Researcher: One leucine on a strand of our target, a bactofilin family protein from Enterobacteriaceae, meets three aromatic side chains of an 89-residue minibinder.

Target: MFPKGRKNENASAITIISKSVSFIGDISSSEKIIIHGEINGNISANNGVVFIDKGGVVNGSVLCEKLILNGELHGECCCSVLDVYENGFLQGDVSYRELEIRNGGCITGVVNKITDEIQNNISELEKRRDKQKNET

Starting binder: NNYPMFIIWFLQKLIKAVDQGDQAALMRFLNAALKLLRNMLAQLREEIKNNPEVKKLWRQGVQMLKKGYEIAGDSSKDKELAEFEAVAQ

A model of the two together, with the target as the first chain:
């Protein structure tokens, strides 16, 4: 229930997952998502910002424009900008274009800078399909 | 837009899942990539029809899904993928 009062600034919608929330499932948004609770699933915010704040935990994949990490991410992320704050902890596979890790932040796992080689990767997938279709 | 980056990412995850023989991961990433393309269509339908760079990217994304679902042995999405392919005509 929204309190009756002054209207929030109409710049963009914000989704907030409160500290008491434990959510299982996928979240898709084009806007900002702020996470203080626990999410077990995948988060997609194509042109948006995902902010995992202190106390927040995501187990799964995060795809977004910008990921601000000041809580925990266990799994994978793909983002244009990754900004890991002092309480940020990322365990798993990271794909990024720009990266900043502040004093105290931690990434453990595989870290890859993204390149634009879509056609090469399609050809690699075709090779796997062709190999599988090779029947005796 | 970030669709090129996400499509590259999904391609890499699909290839890895195939190489590891991990059918559950393959299906998980395919279903997530399908949702990505549904969102792209909802947001960029006119650009897919009229912008050569977006059209090329769309076709690449559709090919990713077609090849991936074929490898997975799942034909349940064939009609939807054919409709996706037709959008770029």
């Amino acid at each position: 229930m929204f309190p009756k009062g002054r209207k929030n600034e109409n710049a963009s919608a914000i989704t907030i997952i409160s500290k008491s929330v434990s959510f299982i499932g996928d979240i898709s948004s084009s806007e900002k998502i702020i996470i203080h609770g626990e999410i077990n699933g995948n988060i997609s915010a194509n042109n948006g910002v995902v902010f995992i704040d202190k106390g927040g935990v995501v187990n799964g994949s995060v795809l977004c424009e910008k990921l601000i990490l000041n809580g925990e991410l266990h799994g994978e992320c793909c983002c244009s900008v990754l900004d890991v704050y002092e309480n940020g902890f990322l365990q798993g596979d990271v794909s990024y274009r720009e990266l900043e890790i502040r004093n105290g932040g931690c990434i453990t796992g595989v870290v890859n800078k993204i390149t634009d080689e879509i056609q090469n990767n399609i050809s690699e997938l075709e090779k796997r399909r062709d190999k599988q279709k090779n029947e005796t | 837009n970030n669709y090129p980056m996400f499509i590259i990412w999904f391609l890499q995850k699909l290839i890895k899942a195939v190489d590891q023989g991990d059918q559950a991961a393959l299906m998980r990433f395919l279903n997530a990539a399908l949702k990505l393309l549904r969102n792209m269509l909802a947001q960029l339908r006119e650009e897919i029809k009229n912008n050569p760079e977006v059209k090329k990217l769309w076709r690449q994304g559709v090919q990713m899904l077609k090849k991936g679902y074929e490898i997975a042995g799942d034909s349940s999405k064939d009609k939807e993928l054919a409709e996706f392919e037709a959008v770029a005509q």

Modeller: That is target Leu63, against binder Phe6, Trp9 and Phe10. All structures and binding changes here are computed, not measured. Each trial mutates the parent, the best binder so far.

Researcher: Would swapping the parent for the Ile8 to Thr variant improve binding?

Modeller: Yes, a predicted improvement, and it carries forward. On binder helix 1, isoleucine lies against target Asp116 and Ile118, which threonine only grazes. Binder Ile7 now reaches target Ile118, and binder Trp9 meets target Glu76. A smaller, polar residue may suit the acidic loop better.

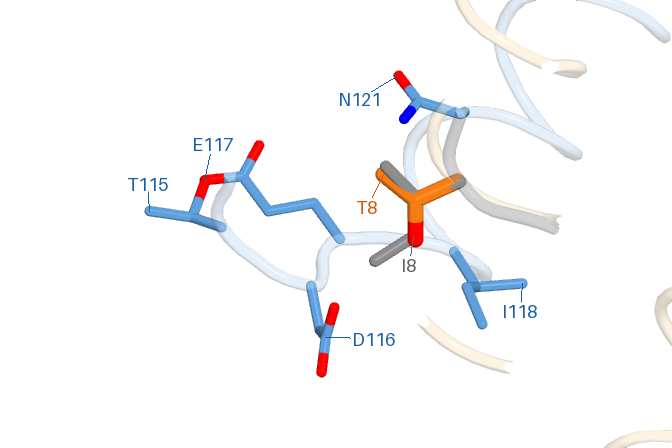
Ile8 to Thr, old side chain gray and new orange, with target residues including Asp116 and Ile118 in blue. Throughout, dashed lines are the polar contacts of just the one model drawn; the text goes by what most predictions agree on, which may be fewer bonds.

Researcher: Estimate whether Leu11 to Ala improves, impairs or maintains binding.

Modeller: Likely maintains it, so the parent stays. This helix 1 leucine touches target Ile118, Asn121 and Ile122, while alanine keeps only Asn121. The contacts don't explain why losing that hydrophobic packing is tolerated.

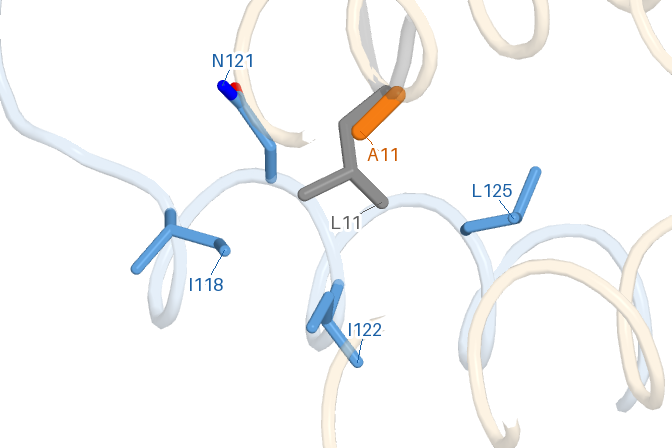
Leu11 to Ala, with target Ile118, Asn121 and Ile122.

Researcher: Before I order Pro4 to Asn, does it hurt binding?

Modeller: Yes, predicted binding suffers. Both residues merely brush target Asp116 and Ile118, but binder Leu14 loses target Leu125. Proline may help set the start of helix 1.

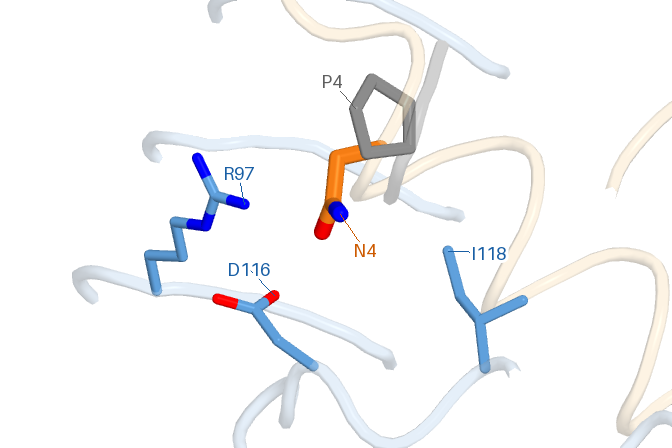
Pro4 to Asn, with target Arg97, Asp116 and Ile118.

Researcher: Would Phe6 to Val together with Met64 to Thr improve on the parent?

Modeller: No, a large predicted setback, with no reliable placement of the binder. Phe6 on helix 1 nestles among target Asn46, Leu63, Cys64 and Cys78, whereas Met64 on helix 3 just grazes target Leu125. Losing the ring is a plausible cause, but neither mutation is isolated.

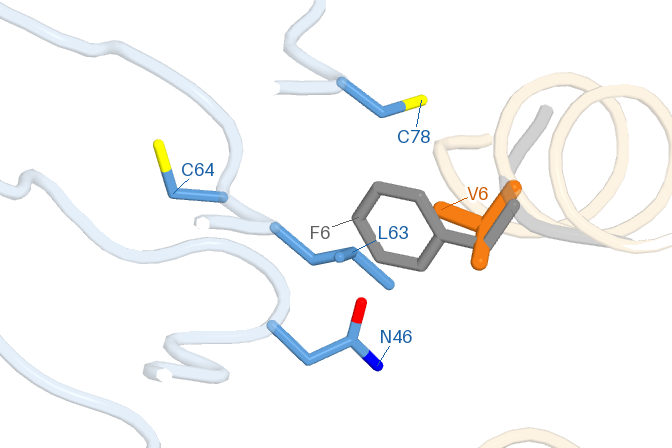
Phe6 to Val, with target Asn46, Leu63, Cys64 and Cys78.

Researcher: Does Asn1 to Glu improve, impair or maintain binding?

Modeller: Likely impairs it. At the binder's tip, glancing contact with target Asn47 becomes a hydrogen bond, and binder Glu70 gains packing against target Lys133. These gains leave the poorer prediction unexplained.

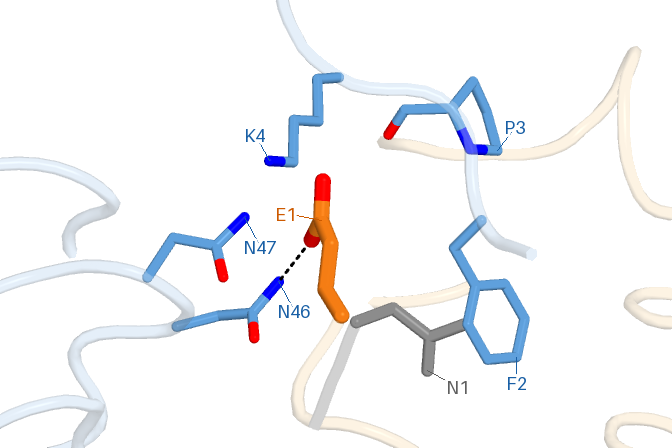
Asn1 to Glu, with target Asn46 and Asn47.

Researcher: Before Tyr3 to Thr goes on the order sheet, does it hurt?

Modeller: Yes, predicted binding suffers badly. Tyr3, early in helix 1, rests against the target loop at Asn46; with threonine, the binder's placement becomes uncertain. A short, branched side chain may cover that loop poorly.

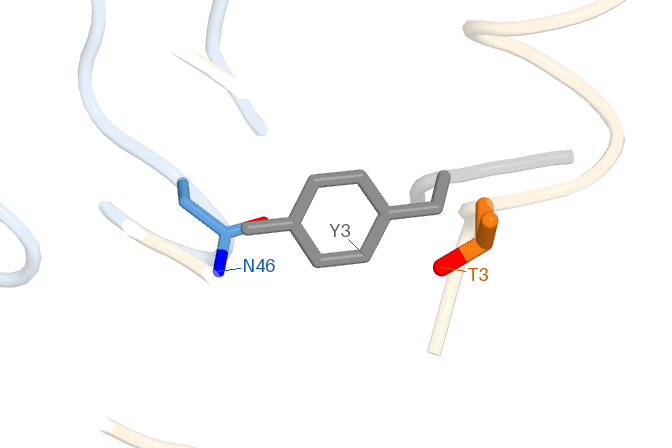
Tyr3 to Thr, with target Asn46.

Researcher: Would switching to Met64 to Glu improve our binder?

Modeller: No, a predicted setback. Glutamate makes more contact than methionine, meeting target Ile122 and Leu125, but puts negative charge beside those hydrophobic residues and near target Glu126, which is probably unfavorable. Binder Leu11, Leu14 and Ile15 also lose packing against that target helix.

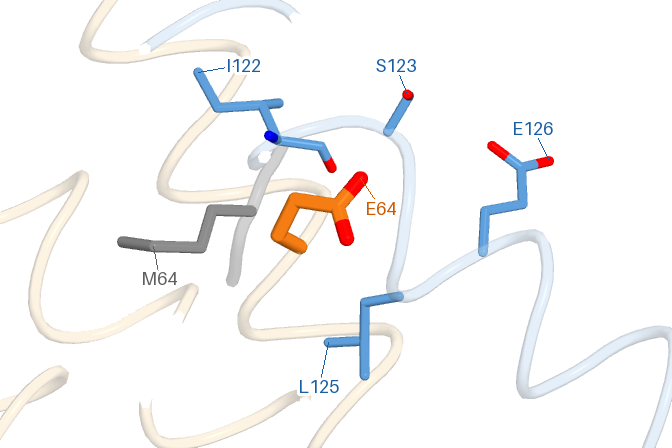
Met64 to Glu, with target Ile122, Leu125 and Glu126.

Researcher: Estimate the effect of Asp19 to Gln on binding.

Modeller: Likely impairs it. The salt bridge from helix 1 to target Arg128 becomes simple packing, suggesting the charge matters. Binder Leu14 also loses target Leu125, and binder Ile71 loses target Arg128 and Gln132.

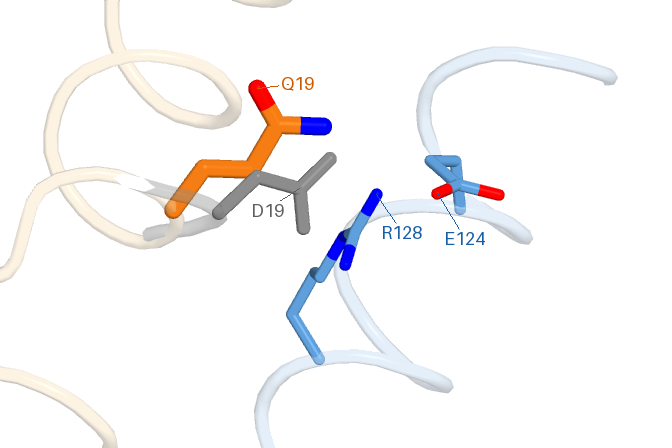
Asp19 to Gln, with target Glu124 and Arg128.

Researcher: Before I order Lys67 to Val, does it hurt binding?

Modeller: No, it is predicted to help greatly, and this becomes the parent. On helix 3, lysine forms a salt bridge with target Glu126 but sits near the positive target Arg129. Valine fits against both and target Leu125, while binder Gln63 gains a hydrogen bond to Glu126. Relieving repulsion probably outweighs the lost bridge.

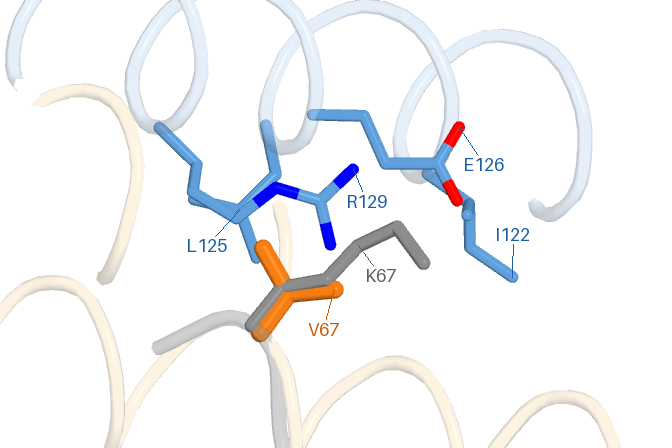
Lys67 to Val, with target Leu125, Glu126 and Arg129.

Researcher: Would Tyr3 to Phe plus Leu11 to Lys improve on this parent?

Modeller: No, a large predicted setback. Phenylalanine still meets target Asn46, but lysine trades packing against target Ile118, Asn121 and Ile122 for a hydrogen bond to Asn121's backbone. Binder Ile7, Thr8 and Trp9 lose contacts too. Since alanine is tolerated at position 11, charge in a hydrophobic patch may be the trouble, though neither mutation is tested alone.

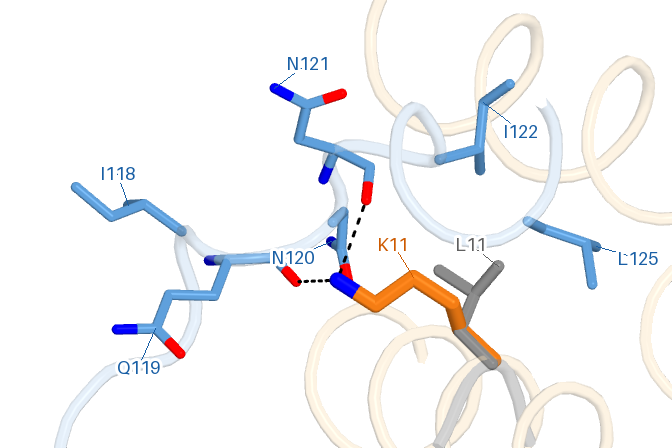
Leu11 to Lys, with target Ile118, Asn121 and Ile122.

Researcher: Does Leu14 to Phe improve, impair or maintain binding?

Modeller: Likely maintains it, and the parent stays. Either side chain reaches from helix 1 to target Leu125, so the larger ring apparently adds little.

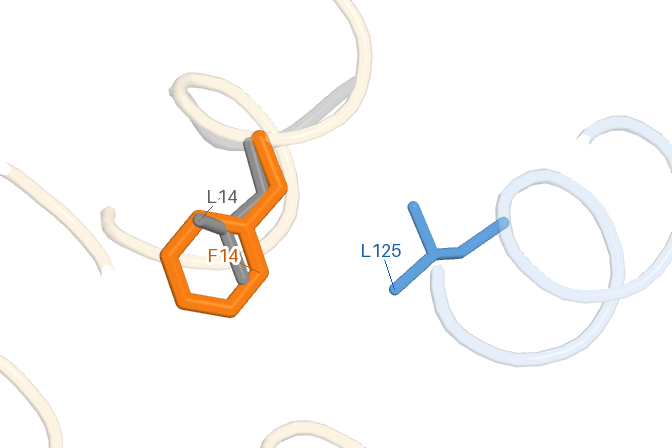
Leu14 to Phe, with target Leu125.

Researcher: Before Lys13 to Asn goes on order, does it hurt?

Modeller: Yes, modelled binding suffers. This helix 1 lysine forms a salt bridge with Asp93 on a target strand. Asparagine, shorter and neutral, finds no lasting partner, which probably accounts for the decline.

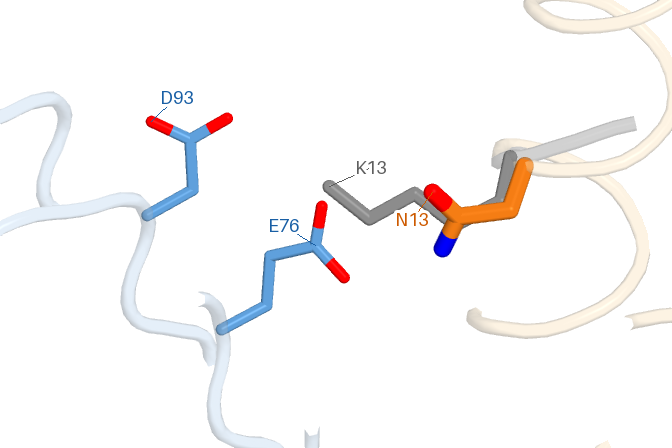
Lys13 to Asn, with target Glu76 and Asp93.

Researcher: Would the Asp19 to Pro variant be an improvement?

Modeller: No, a predicted setback. Like glutamine, proline touches target Arg128 without a salt bridge, again pointing to charge. It may also distort helix 1: binder Thr8 loses target Ile114, while the backbone of binder Ile15 gains a hydrogen bond to Arg128.

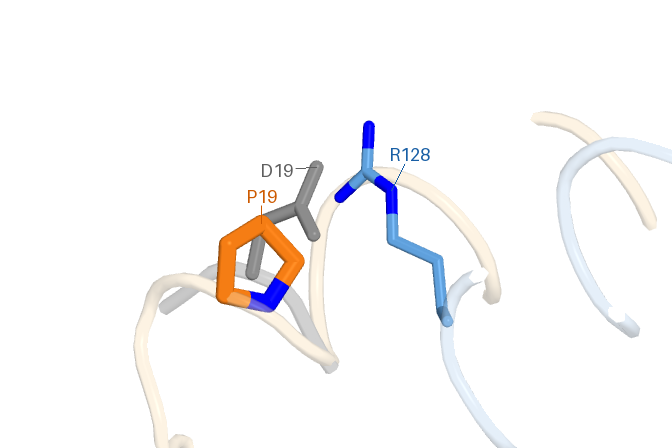
Asp19 to Pro, with target Arg128.

Researcher: Estimate what Tyr3 to Asn with Val67 to Tyr does to binding.

Modeller: Likely impairs it. Asparagine replaces ring packing against target Asn46 with a hydrogen bond. The new tyrosine reaches target Ile122 and hydrogen-bonds to target Glu126, while binder Gln63 loses its own bond there. Either mutation could be responsible.

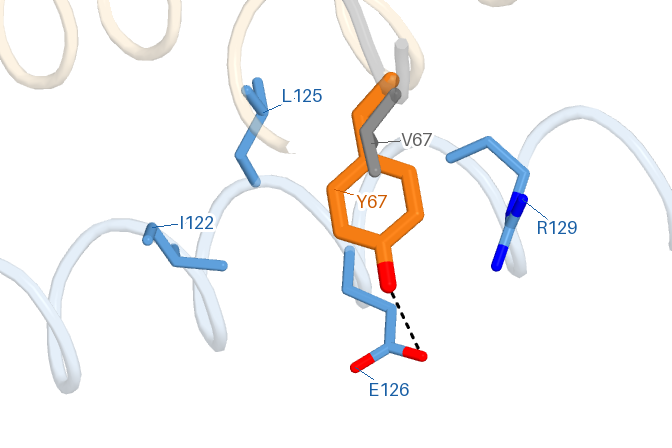
Val67 to Tyr, with target Ile122, Leu125, Glu126 and Arg129.

Researcher: Before I order Phe29 to Tyr with Ala32 to Met, do they hurt?

Modeller: No, they are predicted to help, and both carry forward. On helix 2, phenylalanine hardly reaches target Glu76, whereas tyrosine, with its added hydroxyl, packs and hydrogen-bonds there. Methionine extends to target Asn42, where alanine has no steady contact. Binder Lys13 also gains a salt bridge to Glu76. The credit can't be divided between the mutations.

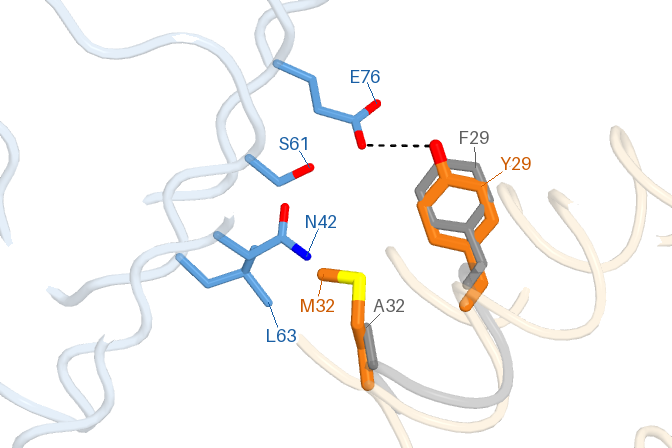
Phe29 to Tyr and Ala32 to Met, with target Asn42, Ser61, Leu63 and Glu76.

Researcher: Would swapping in Asn39 to Gln improve things?

Modeller: No, a lateral change in the prediction, so the parent stays. Both amides on helix 2 only skim target Ser28 and Asn46, and the extra length adds no firm contact.

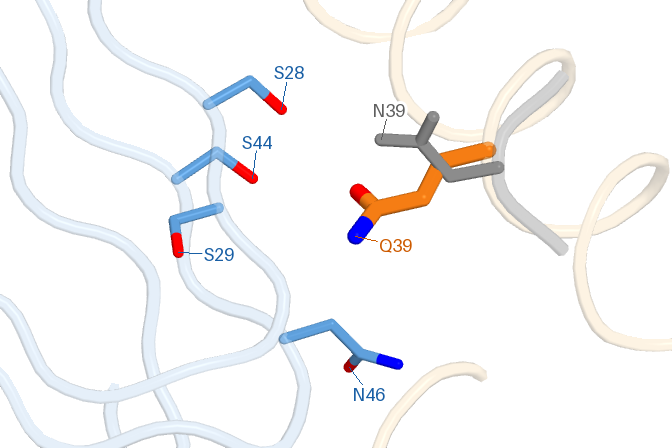
Asn39 to Gln, with target Ser28, Ser29, Ser44 and Asn46.

Researcher: Does Leu36 to Tyr improve, impair or maintain binding?

Modeller: Likely maintains it, and the parent is kept. A faint contact from helix 2 to target Asn46 becomes a hydrogen bond, which may merely replace one with water.

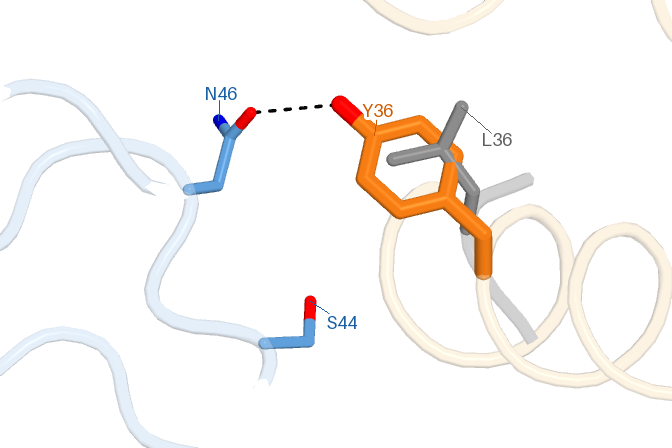
Leu36 to Tyr, with target Ser44 and Asn46.

Researcher: Which design ranks best overall?

Modeller: The one combining Ile8 to Thr, Phe29 to Tyr, Ala32 to Met and Lys67 to Val. It is predicted to bind far better than the start, with a confidently modelled interface.

Its sequence: NNYPMFITWFLQKLIKAVDQGDQAALMRYLNMALKLLRNMLAQLREEIKNNPEVKKLWRQGVQMLKVGYEIAGDSSKDKELAEFEAVAQ

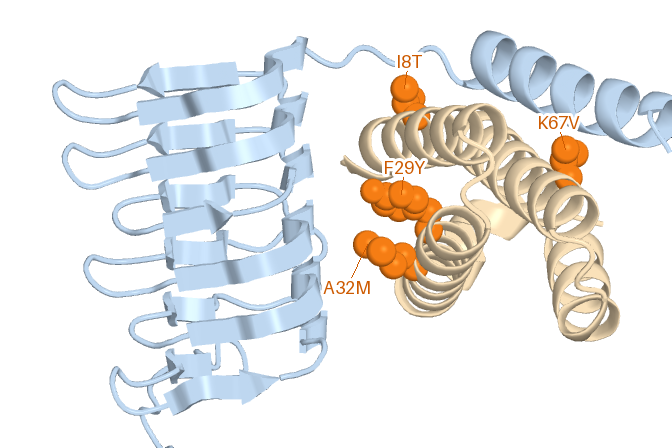
The whole final complex, target pale blue and binder pale orange, with side chains that differ from the start as orange spheres.

Researcher: What does this target want from a binder?

Modeller: The predictions favor aromatic residues early in helix 1: Tyr3 by target Asn46, and probably Phe6 by target Leu63 and Cys78. Binder Trp9 and Phe10 share that surface but are untested. They favor complementary charges, with binder Lys13 facing target Glu76 and Asp93, and binder Asp19 facing target Arg128. Compact, neutral side chains suit binder positions 8 and 67, threonine and valine respectively, while Tyr29 and Met32 together extend helix 2's reach to the target strands.

They disfavor removing those salt bridges, asparagine in place of binder Pro4, and glutamate at position 1. Above the target's Ile118, Ile122 and Leu125, they favor avoiding glutamate at binder position 64 and lysine at 67, and possibly at 11. Binder positions 14, 36 and 39 accept the larger side chains tried, with no predicted gain.